A phenylalanine juts from a loop between helical stretches of the target, a polyketide cyclase/dehydrase from Pseudomonadota. Around it lies a hydrophobic surface edged with charged residues, and against this sits an 83-residue helical minibinder.

Target sequence: MFGLTSSRGATGTASIVINKPVDTVFNFIAVDFFENYPRWSPEVQELELLSAPPLQLNSLVRQVRIDNGQRSESTFKITTYKAGQKLVFEGVSNAYRCSYDFASTNPSTNTQITFTFELLKLELFMLPFEKLIQIAVQDGAKRTVRNLKNLIES

Starting binder: SMKEKIIEFIEELKEAAKTGNKKATLQLIIKFMEKHLGDQIHPQVLKQLNNLADNVDDIPSDDEFKDVIEDIIEKLEELVKKL

Predicted complex (target, then binder):
């Protein structure tokens, strides 16, 4: 009975309008990912492209994070790379997904960005905390798009 | 031993919930997760829980938070019965 996992997960999603053209926003997030990702996710201490440059569909990236003094190392894979439209990466050994959707908006010099963070499953001992985790990941999605707006418009 | 740790935590959580102090109650939960469930918590979730605790205005209303805590306690009690 121990070690049972659930197919239940948690999802946070948020949108914001960035007063920059879609190519500028996409370039900041996807093209210049290795330079900028630690700026909107400061817990990221190391990033290493494990595949041939540039970052593209099926690229593997090793990251080191320090969260509250605790170091972790993981790998994620680019599962969608559509210029000016979409960037998605998924954890290789951790069941999570981060999605960035880009759309030109009115006026066409502006971009609506939608960020989605998905925990694809929760471990057995985390299931009692599901509602709190859902609240936290939704709050985190809102903070992420605000951070991106501030960085890209600065 | 995890069963015993969860039983002890349930009692601590019930006491914290009585105070009405949402931040302190949330910090208690985060500490339990870090100490006993560290390998099972996604780092970004831990980050977002800490952000929530640090930004009191983003914590749900007193009634909503109470409901969330009661749900956590109920589910922990159910989990203990299975261990």
């Amino acid at each position: 009975m121990f070690g049972l996992t659930s197919s239940r997960g948690a999802t946070g999603t948020a949108s914001i309008v960035i007063n920059k053209p879609v190519d500028t926003v996409f370039n900041f997030i996807a093209v210049d990912f290795f330079e900028n990702y630690p700026r909107w996710s400061p817990e990221v201490q190391e990033l290493e492209l494990l595949s041939a440059p540039p970052l593209q569909l099926n690229s593997l990236v090793r990251q080191v994070r320090i969260d509250n003094g605790q170091r972790s190392e993981s790998t994620f894979k680019i599962t969608t790379y559509k210029a000016g439209q979409k960037l998605v990466f998924e954890g290789v050994s951790n069941a999570y997904r981060c999605s960035y959707d880009f759309a030109s908006t009115n006026p066409s010099t502006n971009t609506q960005i939608t960020f989605t963070f998905e925990l694809l499953k929760l471990e057995l001992f985390m299931l009692p905390f599901e509602k709190l985790i859902q609240i936290a990941v939704q709050d985190g999605a809102k903070r992420t798009v605000r951070n991106l707006k501030n960085l890209i418009e600065s | 031993s995890m069963k015993e740790k969860i039983i002890e935590f349930i009692e601590e959580l019930k006491e914290a919930a009585k105070t009405g102090n949402k931040k302190a109650t949330l910090q208690l939960i985060i500490k339990f997760m870090e100490k006993h469930l560290g390998d099972q918590i996604h780092p970004q979730v831990l980050k977002q829980l800490n952000n929530l605790a640090d930004n009191v205005d983003d914590i749900p209303s007193d009634d909503e938070f109470k409901d969330v805590i009661e749900d956590i306690i109920e589910k922990l009690e159910e989990l203990v019965k299975k261990l």

All structures here are predicted, and every change in binding is a model's judgement of them, not a measurement. Each step makes substitutions in the binder's best version so far, the baseline.

## Step 1: positions 33, 49, 75

The substitutions are M to F at position 33, L to R at 49 and K to D at 75. M33 rests on target M126 and F129 (that loop phenylalanine), L49 on L132 and A136, and K75 on P128. Bearing these substitutions, the binder is predicted to bind far less strongly. F33 and D75 keep their partners, but R49 only grazes target D67, N68 and Q70. Losing leucine from a hydrophobic patch is the likeliest cause.

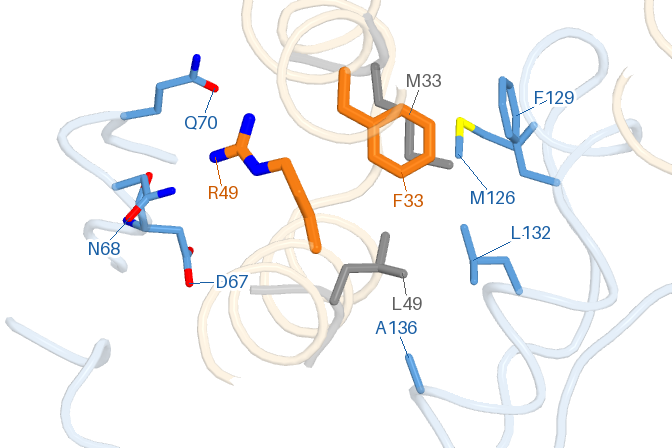
M to F at 33 and L to R at 49 near target M126, F129, L132 and A136, with old side chains gray, new ones orange and target residues blue. Here and below, any dashes link polar atoms that lie close in one sampled model; some don't hold up in repeat predictions, and the text doesn't count them.

## Step 2: positions 2, 72

M to Y at position 2 comes with I to L at 72. M2 touches target F125, and I72 touches F129 and L132. The pair is expected to weaken binding. Y2 hardly reaches F125, and L72 trades L132 for P128. Binder I6 and L76 also lose their phenylalanine partners, suggesting looser packing.

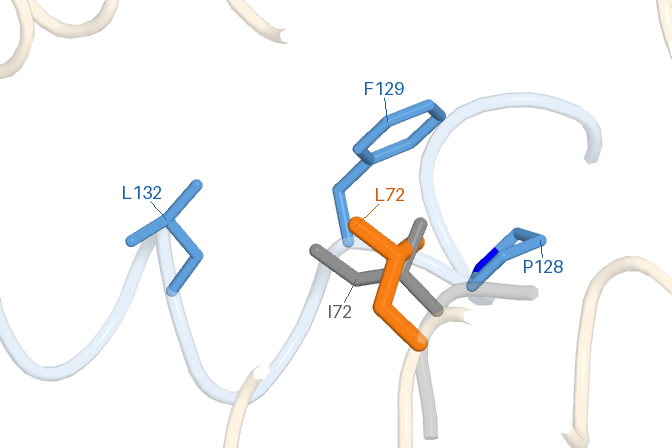
I to L at 72, with target P128, F129 and L132.

## Step 3: positions 34, 40, 60

This step takes E to D at position 34, Q to Y at 40 and P to V at 60. E34 hydrogen-bonds to target N68, Q40 meets E123 and F125, and P60 meets I135. Note on this set: predicted binding stays put. D34 bonds to target Q70 instead, Y40 adds M126, and V60 nearly leaves I135. Gains and losses may cancel.

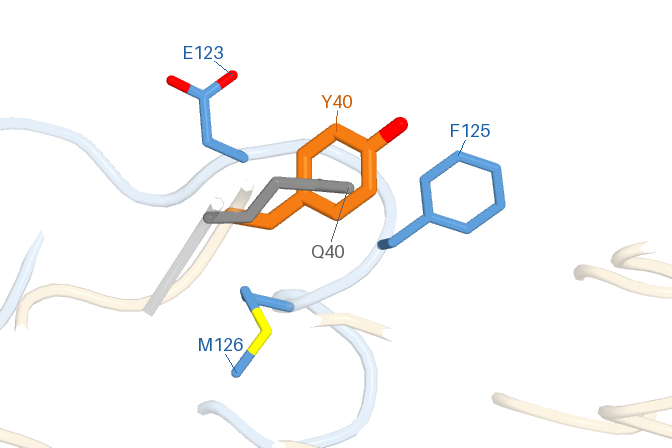
Q to Y at 40, with target E123, F125 and M126.

## Step 4: positions 52, 55, 58

Here L goes to I at position 52, N to D at 55 and D to E at 58. L52 lies on target I135 and D139, and N55 on R143. D58 forms a salt bridge with R143, close to the like-charged D139. With these included, the binder should track the baseline closely in predicted binding. I52 adds target A136, D55 only brushes R143, and E58 loses the bridge, which seems to count for little.

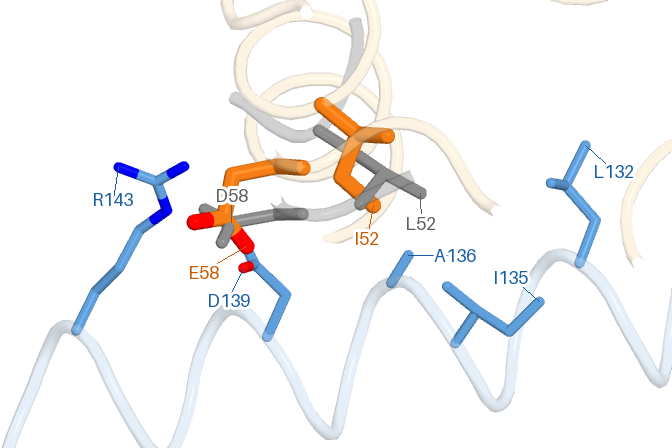
L to I at 52 and D to E at 58, with target I135, A136, D139 and R143.

## Step 5: positions 32, 58, 76

The substitutions are F to Y at position 32, D to L at 58 and L to N at 76. F32 touches target F129, D58 bridges to R143, and L76 touches P128 and F129. Benchmarked against the baseline, the variant ranks about equally for predicted binding. Y32 keeps F129, while N76 keeps only P128. L58 removes both the bridge and the repulsion from target D139, perhaps an even trade.

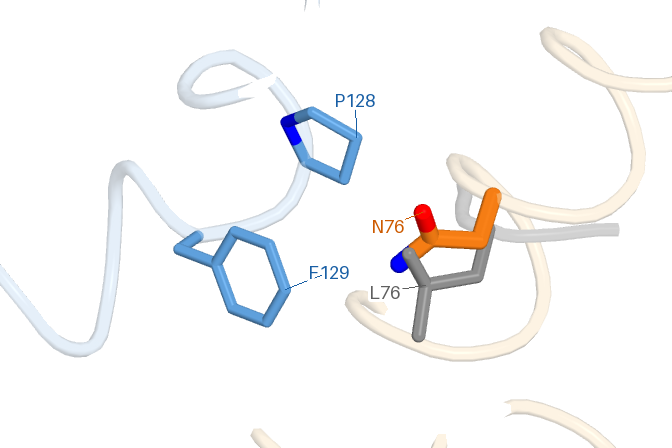
L to N at 76, with target P128 and F129.

## Step 6: positions 41, 68

I to Y at position 41 joins V to I at 68. I41 contacts target M126, and V68 contacts L132. These substitutions are expected to leave affinity intact. Y41 stays on M126 and I68 moves to I135, so both still cover hydrophobic surface.

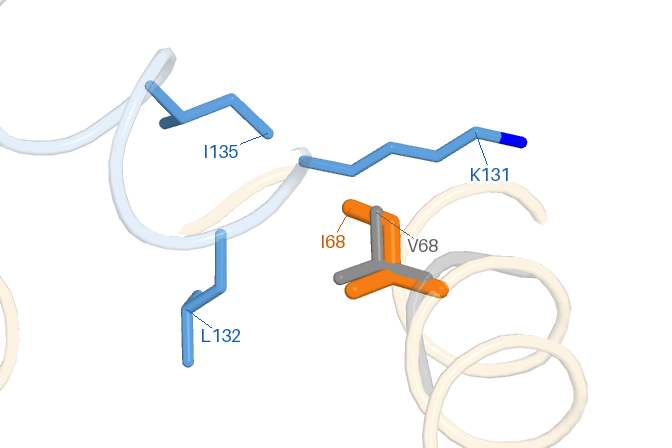
V to I at 68, with target K131, L132 and I135.

## Step 7: positions 34, 40

E becomes Y at position 34 and Q becomes H at 40. E34 bonds to target N68, and Q40 lies against E123 and F125. Bearing both, the binder has about the same predicted strength. Y34 leans on target Q70, while H40 hydrogen-bonds to E123 and touches F125 and M126. One hydrogen bond may simply replace another.

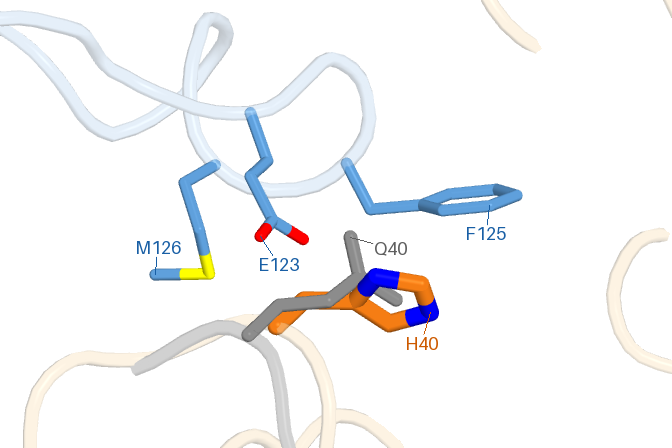
Q to H at 40, with target E123, F125 and M126.

## Step 8: positions 40, 48

Q to Y at position 40 returns, with Q to K at 48. Q40 meets target E123 and F125, and Q48 meets A136 and G140. The pair is expected to improve binding, and becomes the baseline. Y40 adds target M126, while K48 adds F117 and V137, probably using its long aliphatic stem as a packing surface. Y40 brought no net gain in step 3, which points toward K48, though neither is tested alone.

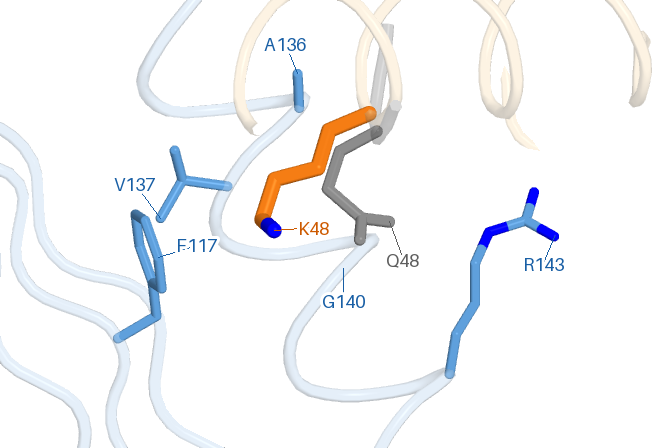
Q to K at 48, with target F117, A136, V137 and G140.

## Step 9: positions 44, 79, 83

This step takes Q to T at position 44, L to F at 79 and L to I at 83. Q44 reaches target R65 and F117, L79 touches L124 and F125, and L83 touches F125. Note on this set: predicted binding goes down. F79 adds target P128, but I83 has no stable contact and T44 only skims its neighbours. Threonine may be too short to span the gap to the target's strands.

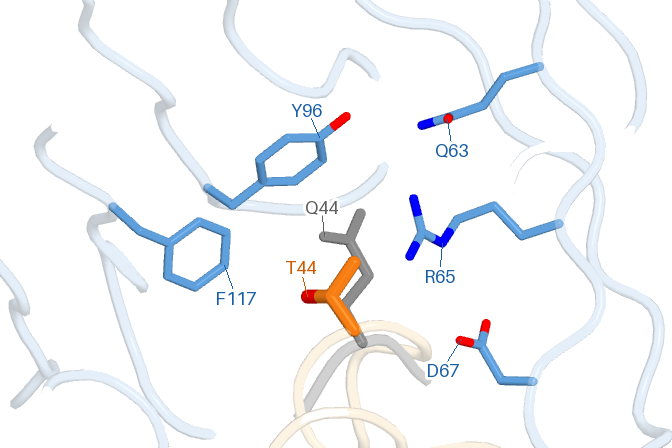
Q to T at 44, with target R65, D67 and F117.

## Step 10: positions 64, 72

E to L at position 64 accompanies I to A at 72. E64 grazes target I135, and I72 sits on F129 and L132. With both included, predicted binding stays close to the baseline. L64 makes no lasting contact, and A72 just brushes target P128 and F129. The contacts do not explain why this loss of packing costs so little.

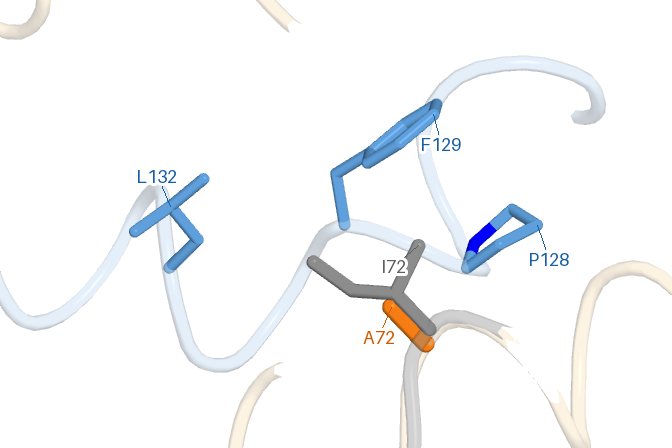
I to A at 72, with target P128, F129 and L132.

## Step 11: positions 40, 72, 79

The substitutions are Y to S at position 40, I to F at 72 and L to Q at 79. Y40 covers target E123, F125 and M126, I72 covers F129 and L132, and L79 covers L124 and F125. Against the baseline, the variant ranks lower for predicted binding. S40 keeps only F125, Q79 touches only P128, and F72 adds P128. Binder M2, I6 and F9 all lose contact, so the wrapping of the target's phenylalanines appears to open.

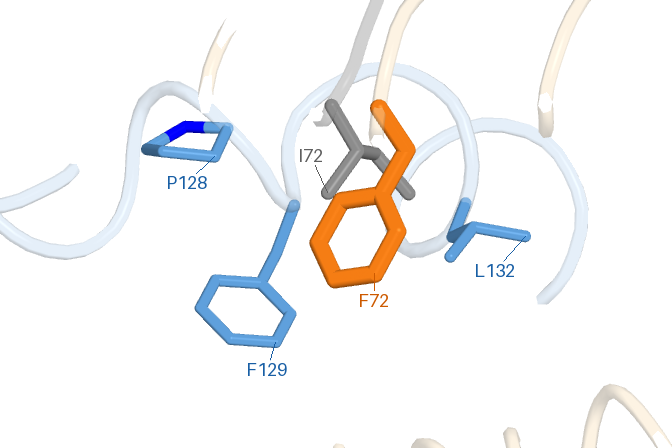
I to F at 72, with target P128, F129 and L132.

## Step 12: positions 42, 83

H goes to F at position 42 and L to I at 83. H42 contacts target N94, Y96 and L119, and L83 contacts F125. The pair is expected to leave affinity much as it is. F42 adds target F117, while I83 scarcely meets F125. This hints that step 9's drop owes more to position 44 or 79.

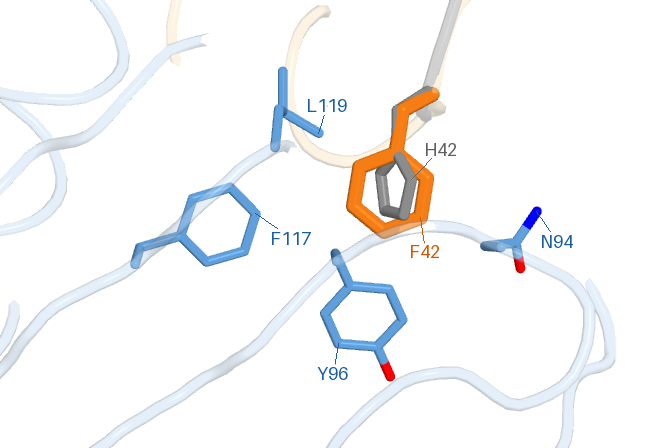
H to F at 42, with target N94, Y96, F117 and L119.

## Step 13: positions 42, 47, 52

This step takes H to L at position 42, K to Q at 47 and L to V at 52. H42 faces target N94, Y96 and L119, K47 faces E43 and D67, and L52 faces I135 and D139. Bearing these substitutions, the binder is predicted to bind more strongly, and becomes the baseline. L42 keeps the same partners, V52 trades I135 for A136, and Q47 adds a hydrogen bond to the backbone of target N68. That bond and a more hydrophobic residue at 42 may both help, but neither is isolated.

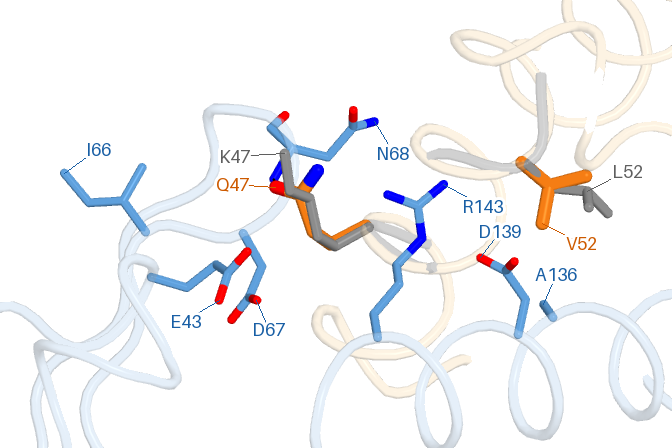
K to Q at 47 and L to V at 52, with target E43, D67, N68, A136 and D139.

## Step 14: positions 45, 72

V to Q at position 45 comes with I to Y at 72. V45 nestles against target L119 and I133, and I72 against F129 and L132. The pair is expected to weaken binding sharply. Q45 loses I133, Y72 trades L132 for P128, and the binder shifts, giving up contacts with target K131, I135 and R143. A polar amide in a greasy recess, a bulky ring, or both could displace it.

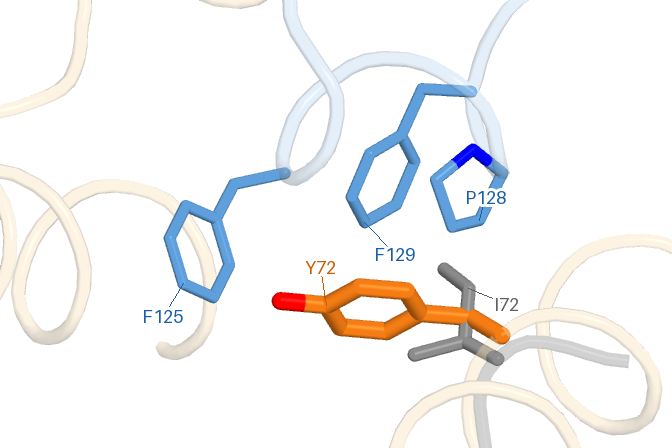
I to Y at 72, with the old binder laid onto the new pose, beside target F125, P128 and F129.

## Step 15: positions 49, 64

L becomes Y at position 49 and E becomes L at 64. L49 sits on target L132 and A136, and E64 grazes I135. Note on this pair: predicted binding falls steeply. Y49 keeps both partners, but binder V45 loses target I133, and L64 has no steady partner. Since L64 passed quietly in step 10, crowding by the tyrosine is the likelier cause.

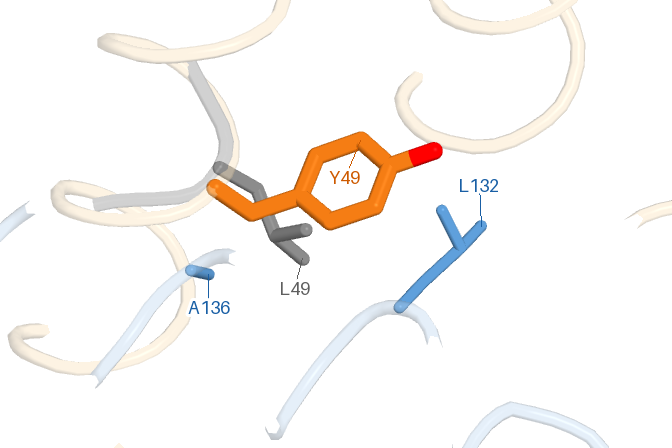
L to Y at 49, with target L132 and A136.

## Step 16: positions 9, 49

F to G at position 9 joins L to Y at 49. F9 touches target F129, and L49 touches L132 and A136. With these included, the binder is predicted to fall far below the baseline. G9 offers no contact and may destabilize its helix. Y49 keeps only L132, and binder V45 again loses target I133, consistent with too large a ring at 49.

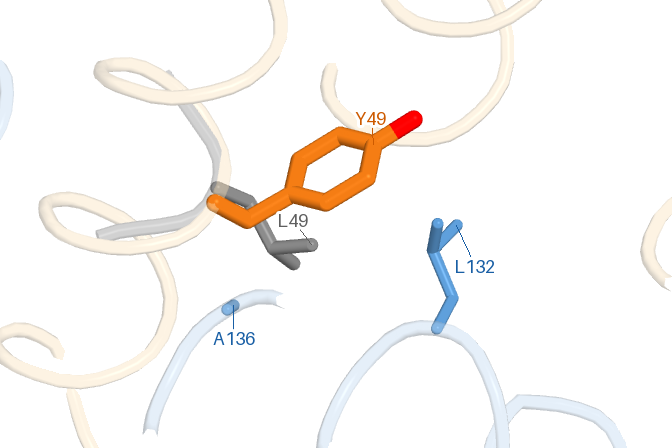
L to Y at 49, here in the glycine variant, with target L132 and A136.

## What the target wants

The best design is that of step 13, carrying Y40, L42, Q47, K48 and V52. Its modelled interface is confident, and its predicted binding is far better than the start's.

Final binder: SMKEKIIEFIEELKEAAKTGNKKATLQLIIKFMEKHLGDYILPQVLQKLNNVADNVDDIPSDDEFKDVIEDIIEKLEELVKKL

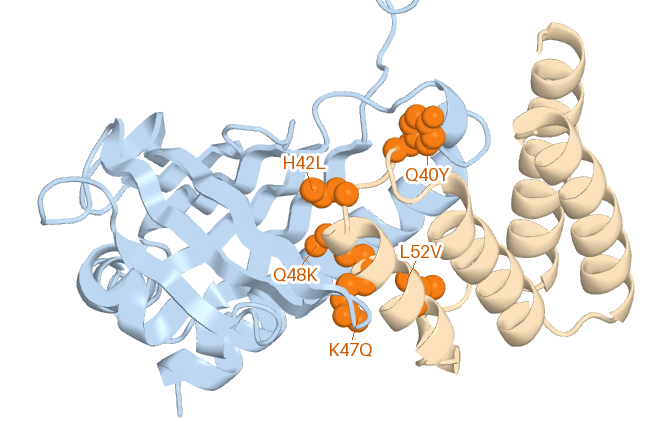
The final complex, target pale blue and binder pale orange, with side chains that differ from the start as orange spheres.

The predictions favor a compact hydrophobic centre: binder L49 on target L132 and A136, and V45 on L119 and I133. Every variant with arginine or tyrosine at 49, or glutamine at 45, fares far worse. They also favor nonpolar cover for target F125 and F129, supplied by binder M2, I6, F9, L37, Y40 and L79. At 72, isoleucine serves and alanine is tolerated, while leucine and aromatic rings appear only in variants predicted to be weaker.

Around this centre, the favored combination is leucine at 42, a long side chain at 48 reaching target F117 and V137, glutamine at 47 bonding to the backbone of target N68, and valine at 52. Shortening binder Q44 looks risky. Binder positions 34, 58 and 64 seem permissive, and the salt bridge to target R143 appears dispensable. Since substitutions always come in groups, each single-position preference remains an inference.